# Substitutions in a nanobody designed against a DUF6626 family protein

The target was a DUF6626 family protein from Sphingomonadaceae, possibly a single domain of it.

Target sequence: MIVDDIYTFFRAVGATSSHAQFSVQHMGHSRRYYDYLRCSRAQPNVRAVLRLALTLLDMALDSDLTPDQNRRASGLGKRAFAYVIRRCRPNHPSKR

Starting nanobody, numbered sequentially: EVQLVESGGGLVQAGGSLRLSCVASGIITDSNVLAWYRQPPGNERDWVATIYKGFELYADSVKGRFTVSRDNAKNTLYLQMNSLEPEDTATYYCWDWFKLIWGQGTLVTVSS

The predicted pose of the binder on its target:
């Protein structure tokens, strides 16, 4: 769900051109990862979503986007961060 | 090796204020994703706030009462806590999302 909204936004602003590019460049996974998530309904990897969140927040500070695009990037980035927080259990953060 | 050290905790009356500090032994920049968590007695750690560049994110339970900030020149993360309630009683920890390290914690006790 959240990853689909992020993909749609990246297409709209020219940050990605394909599912494969999105998977490799923005999620840090194999070329078919986004297709896998869509077909399997698996929950996305927390590290991949954190990477998307930070990319979105960085875009929201970018002077090359319109004010509407900046608000959208900020909103999506905050939603992605909320996903990370809900999935990352506080007592056992990953080692290292 | 990087360490995080929290301070500023103590006993405070409901309605009071405290300012927590978290000093990093390494350099803090705008690229760090830094957070405060808290662990109420006998409970799991709960997220409180995160700061990344110009963005501040807050748990609903603390919005409008707590403010996260940082001073990169001092390698320090802050949490300003106002209008404290007994439910805010917890050990407060700072957290670095990329280095995946915790501080040792500072205890805040809010009495009614």
């Amino acid at each position: 769900m959240i990853v689909d909204d992020i993909y749609t936004f990246f297409r709209a602003v020219g940050a990605t051109s394909s599912h494969a590019q999105f998977s490799v460049q923005h999620m840090g996974h194999s070329r078919r990862y986004y297709d896998y998530l869509r077909c399997s309904r698996a929950q996305p990897n927390v590290r991949a979503v954190l990477r998307l969140a930070l990319t979105l927040l960085d875009m929201a500070l970018d002077s090359d986007l319109t004010p509407d695009q900046n608000r959208r990037a900020s909103g999506l980035g905050k939603r992605a961060f909320a996903y990370v927080i809900r999935r990352c259990r506080p007592n056992h953060p990953s080692k290292r | 090796e990087v360490q995080l050290v929290e301070s500023g905790g103590g006993l405070v009356q409901a309605g009071g204020s405290l300012r927590l500090s978290c000093v990093a032994s390494g350099i803090i920049t705008d690229s760090n994703v830094l957070a405060w968590y808290r662990q109420p007695p006998g409970n799991e750690r709960d997220w409180v706030a995160t700061i990344y560049k110009g963005f501040e994110l807050y748990a609903d339970s603390v919005k409008g009462r707590f403010t996260v900030s940082r001073d990169n020149a001092k390698n320090t993360l802050y949490l300003q806590m106002n209008s404290l309630e007994p439910e805010d009683t917890a050990t407060y920890y700072c957290w670095d999302w990329f280095k995946l390290i915790w501080g040792q914690g500072t205890l805040v006790t809010v009495s009614s």

All structures and effects on binding described here came from computational prediction, not from experiment.

## Round 1: V33I, K53I, L100K

In the binder, V33 (CDR1) lay against target L54 and F81, K53 (CDR2) formed a salt bridge with target D58 and touched L61, and L100 (CDR3) met target S94. With V33I, K53I and L100K, computed binding fell sharply, and the starting design remained the running best. No reliable complex emerged, although isoleucine could not have preserved the charge pairing with D58.

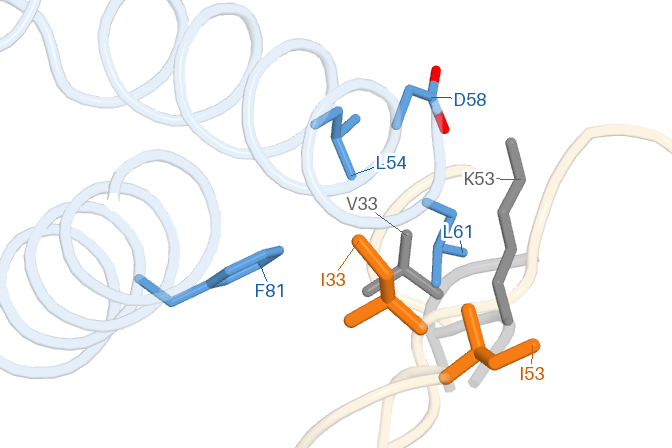
V33I and K53I near target L54, D58, L61 and F81, with old side chains gray, new ones orange and target residues blue. Dashes in these pictures mark polar contacts in a single prediction; the text counts only contacts that most of the models share.

## Round 2: K53R, L57M, L100E

K53R and L100E revisited those positions, while L57M replaced a CDR2 leucine resting on target F81. This design was predicted to bind better and became the running best. R53 paired with target D62 as well as D58, M57 added contact with target K78, and E100 formed a salt bridge with target R47. Better charge complementarity probably helped, though no substitution was tested alone.

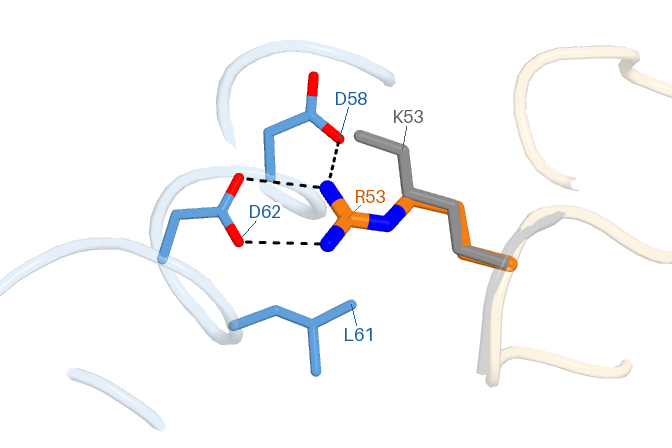
K53R with target D58, L61 and D62.

## Round 3: Y52F, R53T, F55Y

All these substitutions lay in CDR2. Y52 had packed against target L54, L57 and D58 and hydrogen-bonded to D58, R53 had paired with the aspartates, and F55 had covered target L57, L61 and S74. The variant was predicted to bind far worse. Its placement was uncertain, but losing both the Y52 hydroxyl and the R53 charge plausibly left D58 without a partner.

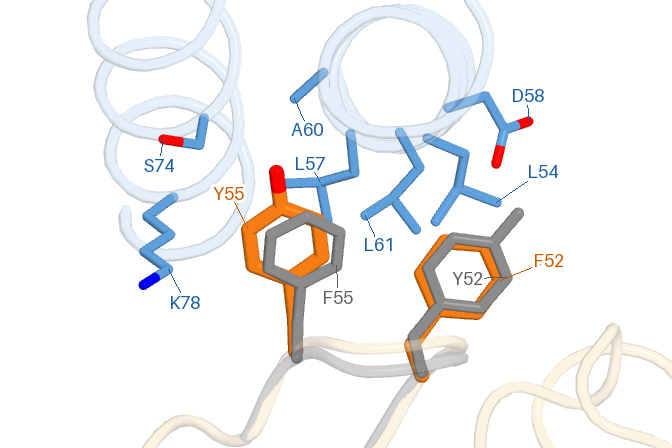
F55Y and Y52F, laid onto the earlier pose, near target L54, L57, D58, L61 and S74.

## Round 4: T29S, S31K, G54K, F98L

Binder T29 and S31 (CDR1) and G54 (CDR2) had no persistent contacts, whereas F98 (CDR3) leaned on target L54. Computed binding went up, and all four substitutions were carried forward. S29 stayed free, K31 grazed target D58, K54 reached target L61, L98 brushed target L50 and L54, and framework R45 gained target N91. Extra positive charge near the aspartates may have helped, but these modest contacts did not clearly explain the gain.

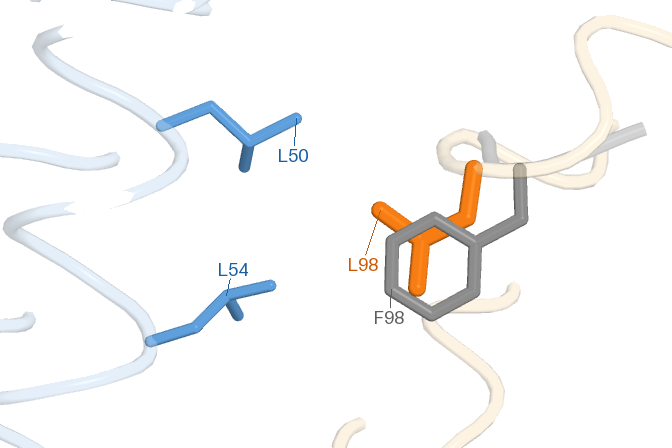
F98L beside target L50 and L54.

## Round 5: K31E, Y52W, E100S

Binder K31 had skimmed target D58, Y52 had hydrogen-bonded to it, and E100 had paired with target R47. Replacing them sent computed binding down steeply. The complex could not be modelled with confidence. An acid near D58, a bulkier ring at 52 and the lost charge at 100 were all possible causes.

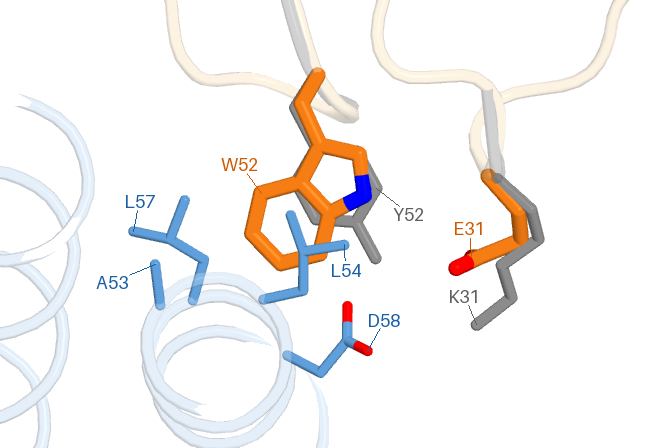
Y52W and K31E, laid onto the earlier pose, near target L54, L57 and D58.

## Round 6: V33F, R53Y, F55L

Binder V33 had touched target L54 and F81, R53 the aspartates and L61, and F55 target L57, L61 and S74. Much worse binding was predicted. F33 extended to target L50 and L57, but Y53 retained only L61, and L55 lost S74. The added hydrophobic contact apparently could not offset the missing salt bridges and smaller side chain at 55.

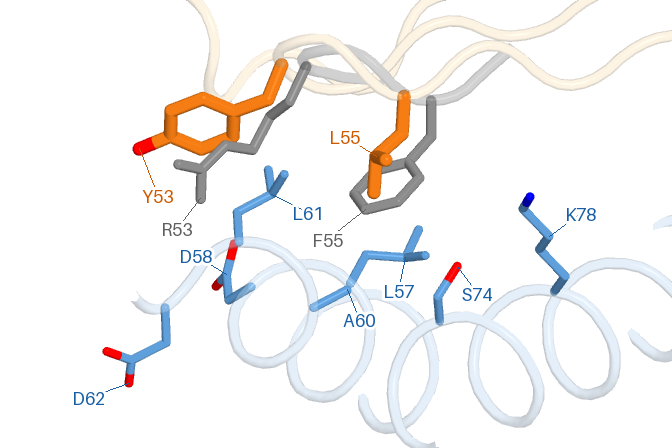
F55L and R53Y with target L57, D58, L61, D62 and S74.

## Round 7: Y52F, R53L, K54N

Binder Y52 and R53 had made polar bonds to target D58, and K54 had rested on target L61. Computed binding dropped a long way. F52 kept target L54 and L57 without the hydrogen bond, L53 merely lay against D58 and L61, and N54 kept L61. Binder K31 gained a salt bridge to D58, which seemingly did not replace the CDR2 bonds.

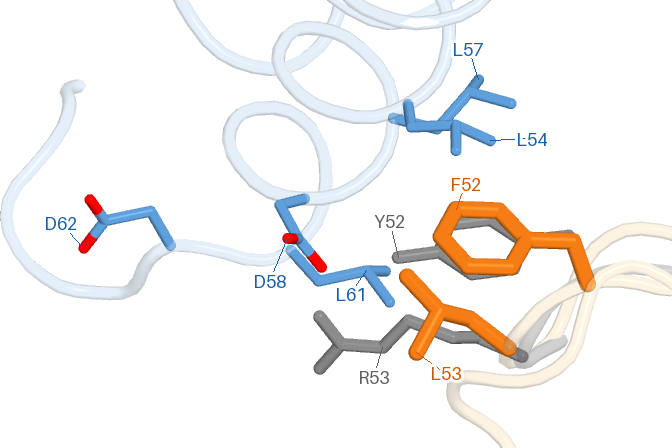
Y52F and R53L with target L54, L57, D58, L61 and D62.

## Round 8: Y52D, F55L, L98Y, E100Y

Binder Y52 and F55 had covered the target helix bearing L57, L98 had lightly touched target L50 and L54, and E100 had paired with target R47. The design was predicted to bind much worse and had no dependable pose. An aspartate at 52 would likely have been unwelcome beside the target's leucines and D58.

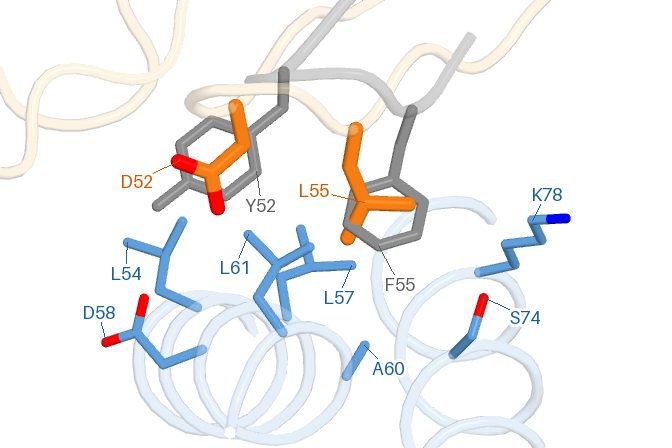
F55L and Y52D near target L54, L57, D58, L61 and S74.

## Round 9: Y52W, K54Y, W97V

Besides Y52 at target D58 and K54 at target L61, this round altered W97 (CDR3), which spanned target F81, V84, I85, C88 and P90. A large fall in computed binding followed, with no trustworthy complex. Valine was probably too small for that broad surface, although Y52W had also appeared in round 5.

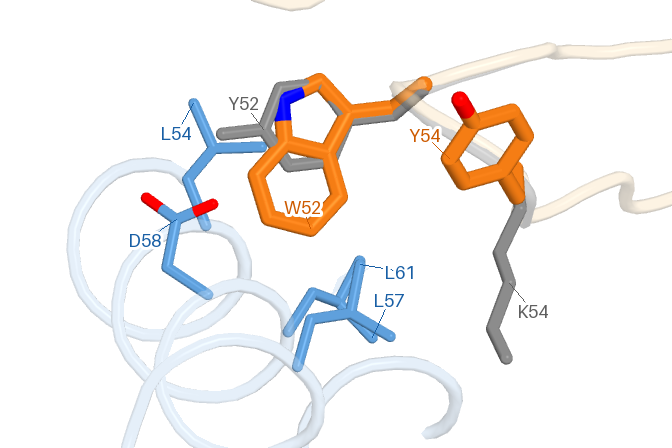
Y52W and K54Y, laid onto the earlier pose, near target L54, L57, D58 and L61.

## Round 10: R53A, W97F, E100G

Binder R53 and E100 had supplied salt bridges, and W97 had stretched from target F81 to P90. Computed binding went down. A53 only grazed target L61, F97 kept just F81 and I85, and G100 made no lasting contact. Lost charge pairing and reduced aromatic coverage could each have contributed.

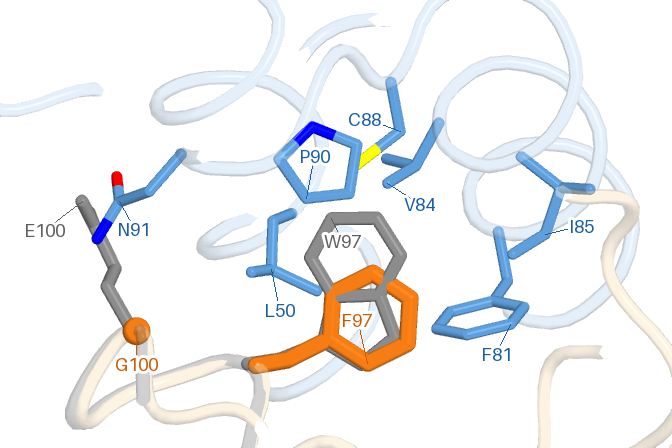
W97F and E100G with target L50, F81, V84, I85, C88 and P90.

## Round 11: T50S, K54G, F55G, L98I

Binder T50 (CDR2) had sat on target F81, K54 and F55 on target L61, and L98 loosely on target L50 and L54. The prediction was for far worse binding. Neither glycine held a contact, while S50 and I98 only skimmed target I85 and L54, respectively. Uncovering the target's L57 and L61 was a likely cost, even with R53 present.

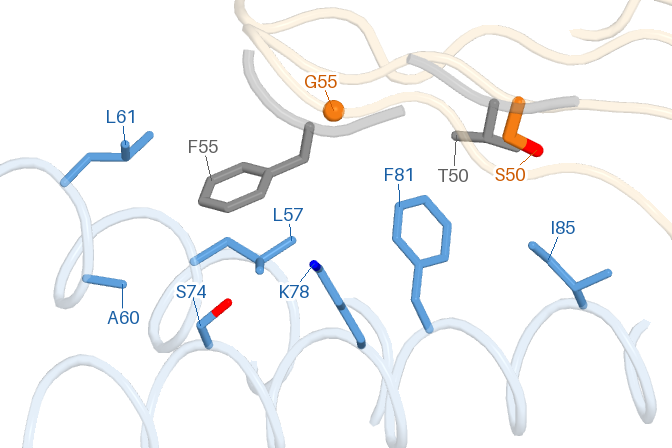
F55G and T50S with target L57, L61, S74, F81 and I85.

## Round 12: K31T, R53T, F55Y, E100Y

Binder K31 had brushed target D58, R53 and E100 had formed salt bridges, and F55 had covered target L57, L61 and S74. Computed binding declined markedly. Y55 gained a hydrogen bond to the backbone of target L57, but T31 lost contact, T53 scarcely met D58 and L61, and Y100 simply lay against R47. The new bond appeared to be poor compensation for the charge pairs.

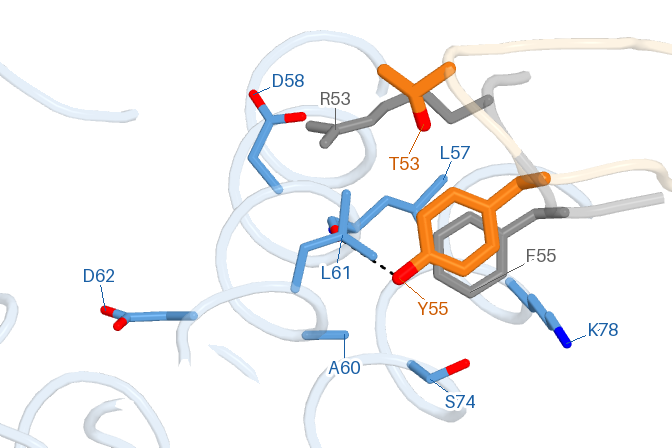
F55Y and R53T with target L57, D58, L61, D62 and S74.

## Round 13: T50S, F55W, L98D

Binder T50 had contacted target F81, F55 the patch around target L57, and L98 the edges of target L50 and L54. This variant was predicted to bind worse. S50 kept F81, and W55 covered target L57, A60, L61 and K78, but D98 made no stable contact and binder W97 lost F81. A charge beside the target's leucines may have unsettled CDR3.

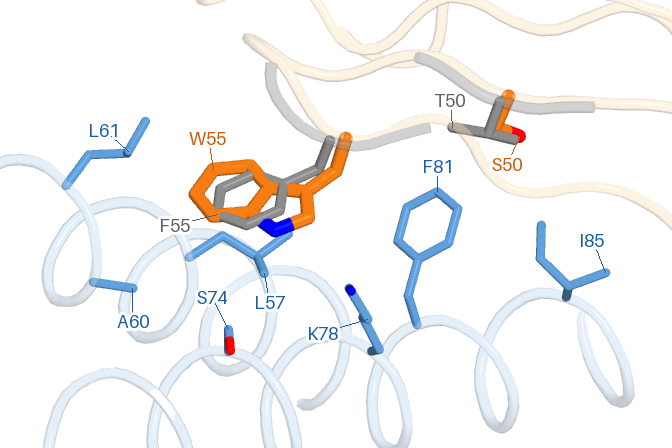
F55W and T50S with target L57, A60, L61, K78 and F81.

## Round 14: D30P, N32S, V33A

Within CDR1, D30 and N32 had no regular contacts, and V33 lay on target L54 and F81. Computed binding rose, making this the running best. P30 and S32 remained free, and A33 touched its partners only lightly. In this design, binder K31 paired with target D62 and L98 sat more firmly on target L54. The new side chains' contacts did not explain the gain, which might have reflected a change in loop shape.

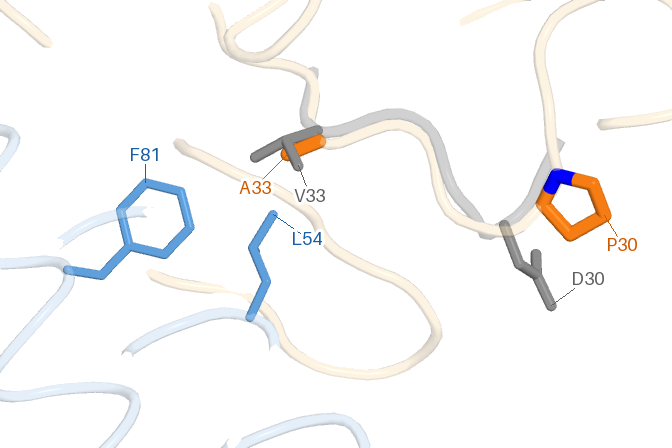
V33A and D30P with target L54 and F81.

## Round 15: K31F, Y52L, R53N, L98S

Binder K31, Y52 and R53 had engaged target D58 or D62, and L98 had rested on target L54. The substitutions lowered computed binding greatly. F31 and S98 made only glancing contacts, L52 lay on target L54, L57 and F81, and N53 hydrogen-bonded to D58. That neutral bond was probably no match for the lost salt bridges and tyrosine hydroxyl.

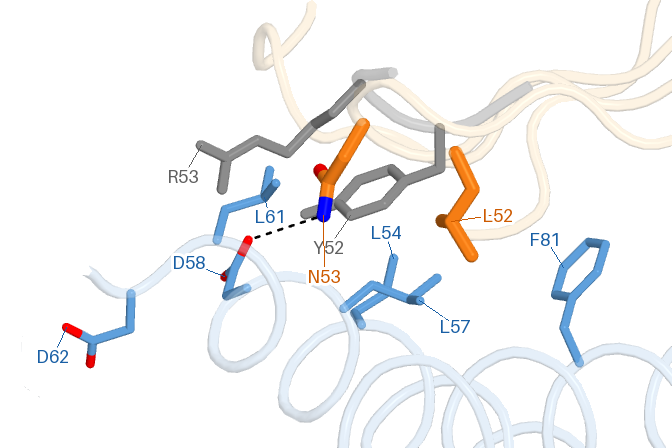
Y52L and R53N with target L54, L57, D58, L61, D62 and F81.

## Round 16: K31D, T50I, R53N, L98F

Binder K31 and R53 had paired with the target's aspartates, T50 had touched target F81, and L98 target L54. The design was predicted to bind substantially worse. I50 kept F81 and F98 added target L50, but D31 lost contact, N53 hardly reached D58, and W97 left F81. Making the binder more negative beside an acidic patch was a plausible cause.

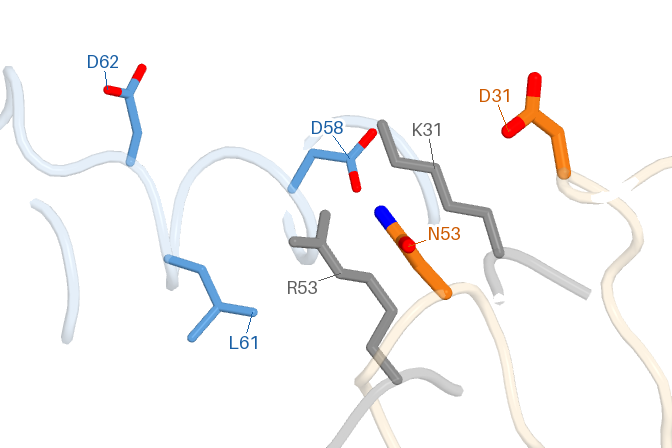
R53N and K31D with target D58, L61 and D62.

## Round 17: F55G, L98F, E100Q

Binder F55 had covered target L57, L61 and S74, L98 had met target L54, and E100 had paired with target R47. Computed binding went far down, and no convincing pose was found. As in round 11, removing the ring at 55 may have mattered, here alongside a neutralized position 100.

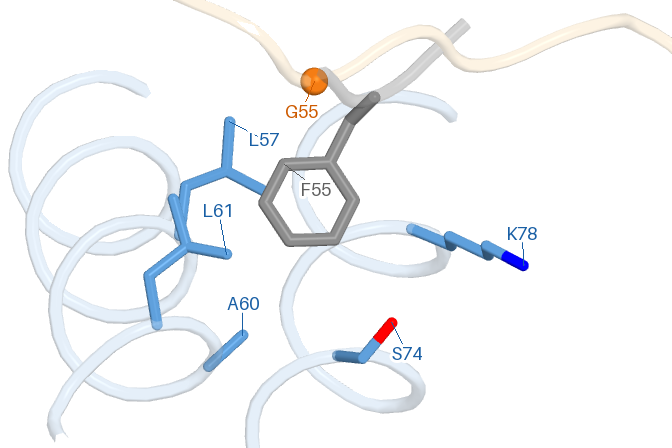
F55G near target L57, A60, L61, S74 and K78.

## Round 18: Y52A, R53S, F55L, M57L

Binder Y52, R53 and F55 had engaged the target helix from L54 to D62, and M57 had lain on target F81. Considerably worse binding was predicted. A52 and the restored leucine at 57 touched only F81, S53 grazed target L57 and L61, and L55 met target L57 and K78. The shorter side chains left D58 without its CDR2 bonds, which likely contributed.

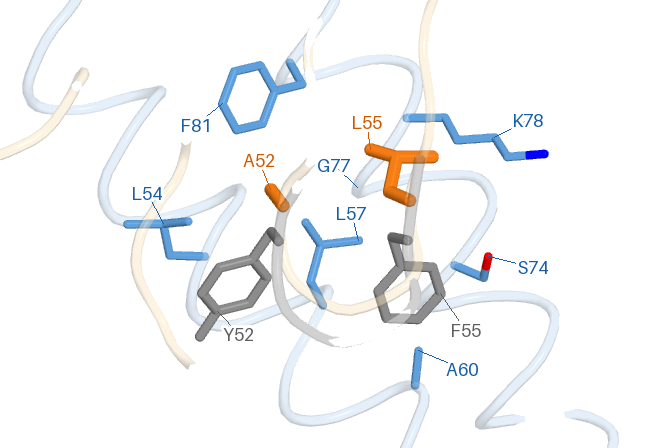
F55L and Y52A with target L54, L57, S74, K78 and F81.

## Round 19: K31D, Y52L, K54E, F55N

Binder K31 had paired with target D62, Y52 had bonded to target D58, and K54 and F55 had shared target L61. Computed binding decreased heavily. L52 kept hydrophobic contacts, but D31 and N55 made only faint ones and E54 none. Even the unchanged R53 lost L61 and D62, suggesting that added acids and missing rings displaced CDR2.

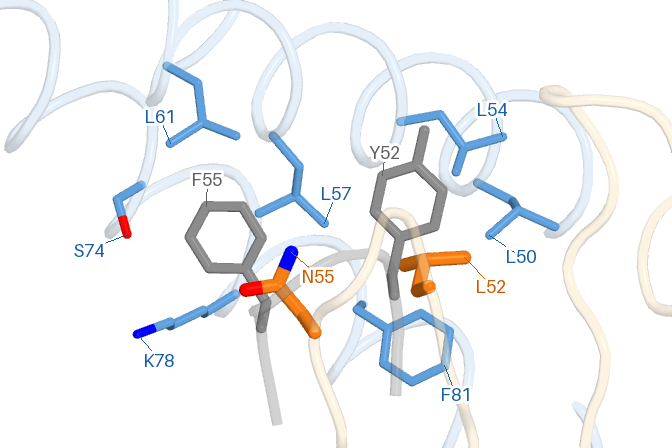
Y52L and F55N with target L54, L57, L61, S74 and F81.

## The final design

The best design overall came from round 14 and combined the substitutions of rounds 2, 4 and 14. It was predicted to bind far better than the start, with a confidently modelled interface.

Final sequence: EVQLVESGGGLVQAGGSLRLSCVASGIISPKSALAWYRQPPGNERDWVATIYRKFEMYADSVKGRFTVSRDNAKNTLYLQMNSLEPEDTATYYCWDWLKEIWGQGTLVTVSS

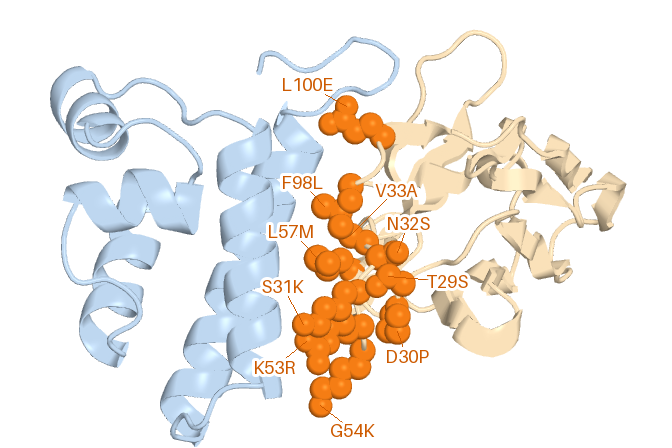
The final complex, with the target pale blue, the binder pale orange and side chains differing from the start as orange spheres.

## What the predictions favor

The predictions favored aromatic packing bordered by complementary charges, although substitutions always came in groups and individual roles remain inferred. In CDR2, that meant tyrosine at 52 to cover target L54 and L57 and bond to D58, arginine at 53 for D58 and D62, and phenylalanine at 55 over L57 and L61. Binder lysines at 31 and 54 suited the same region.

In CDR3, tryptophan at 97 covered target F81, V84, I85 and C88, leucine at 98 met L54, and glutamate at 100 paired with R47. Binder T50, M57 and a small residue at 33 bordered target F81. Framework W47 lay on target I85, Y37 and W102 joined CDR3's W95 at P90, and E44 paired with R89.

The predictions argued against placing acids near target D58 and D62, removing the charges at binder 53 and 100, replacing Y52, or shrinking the aromatic side chains at 55 and 97.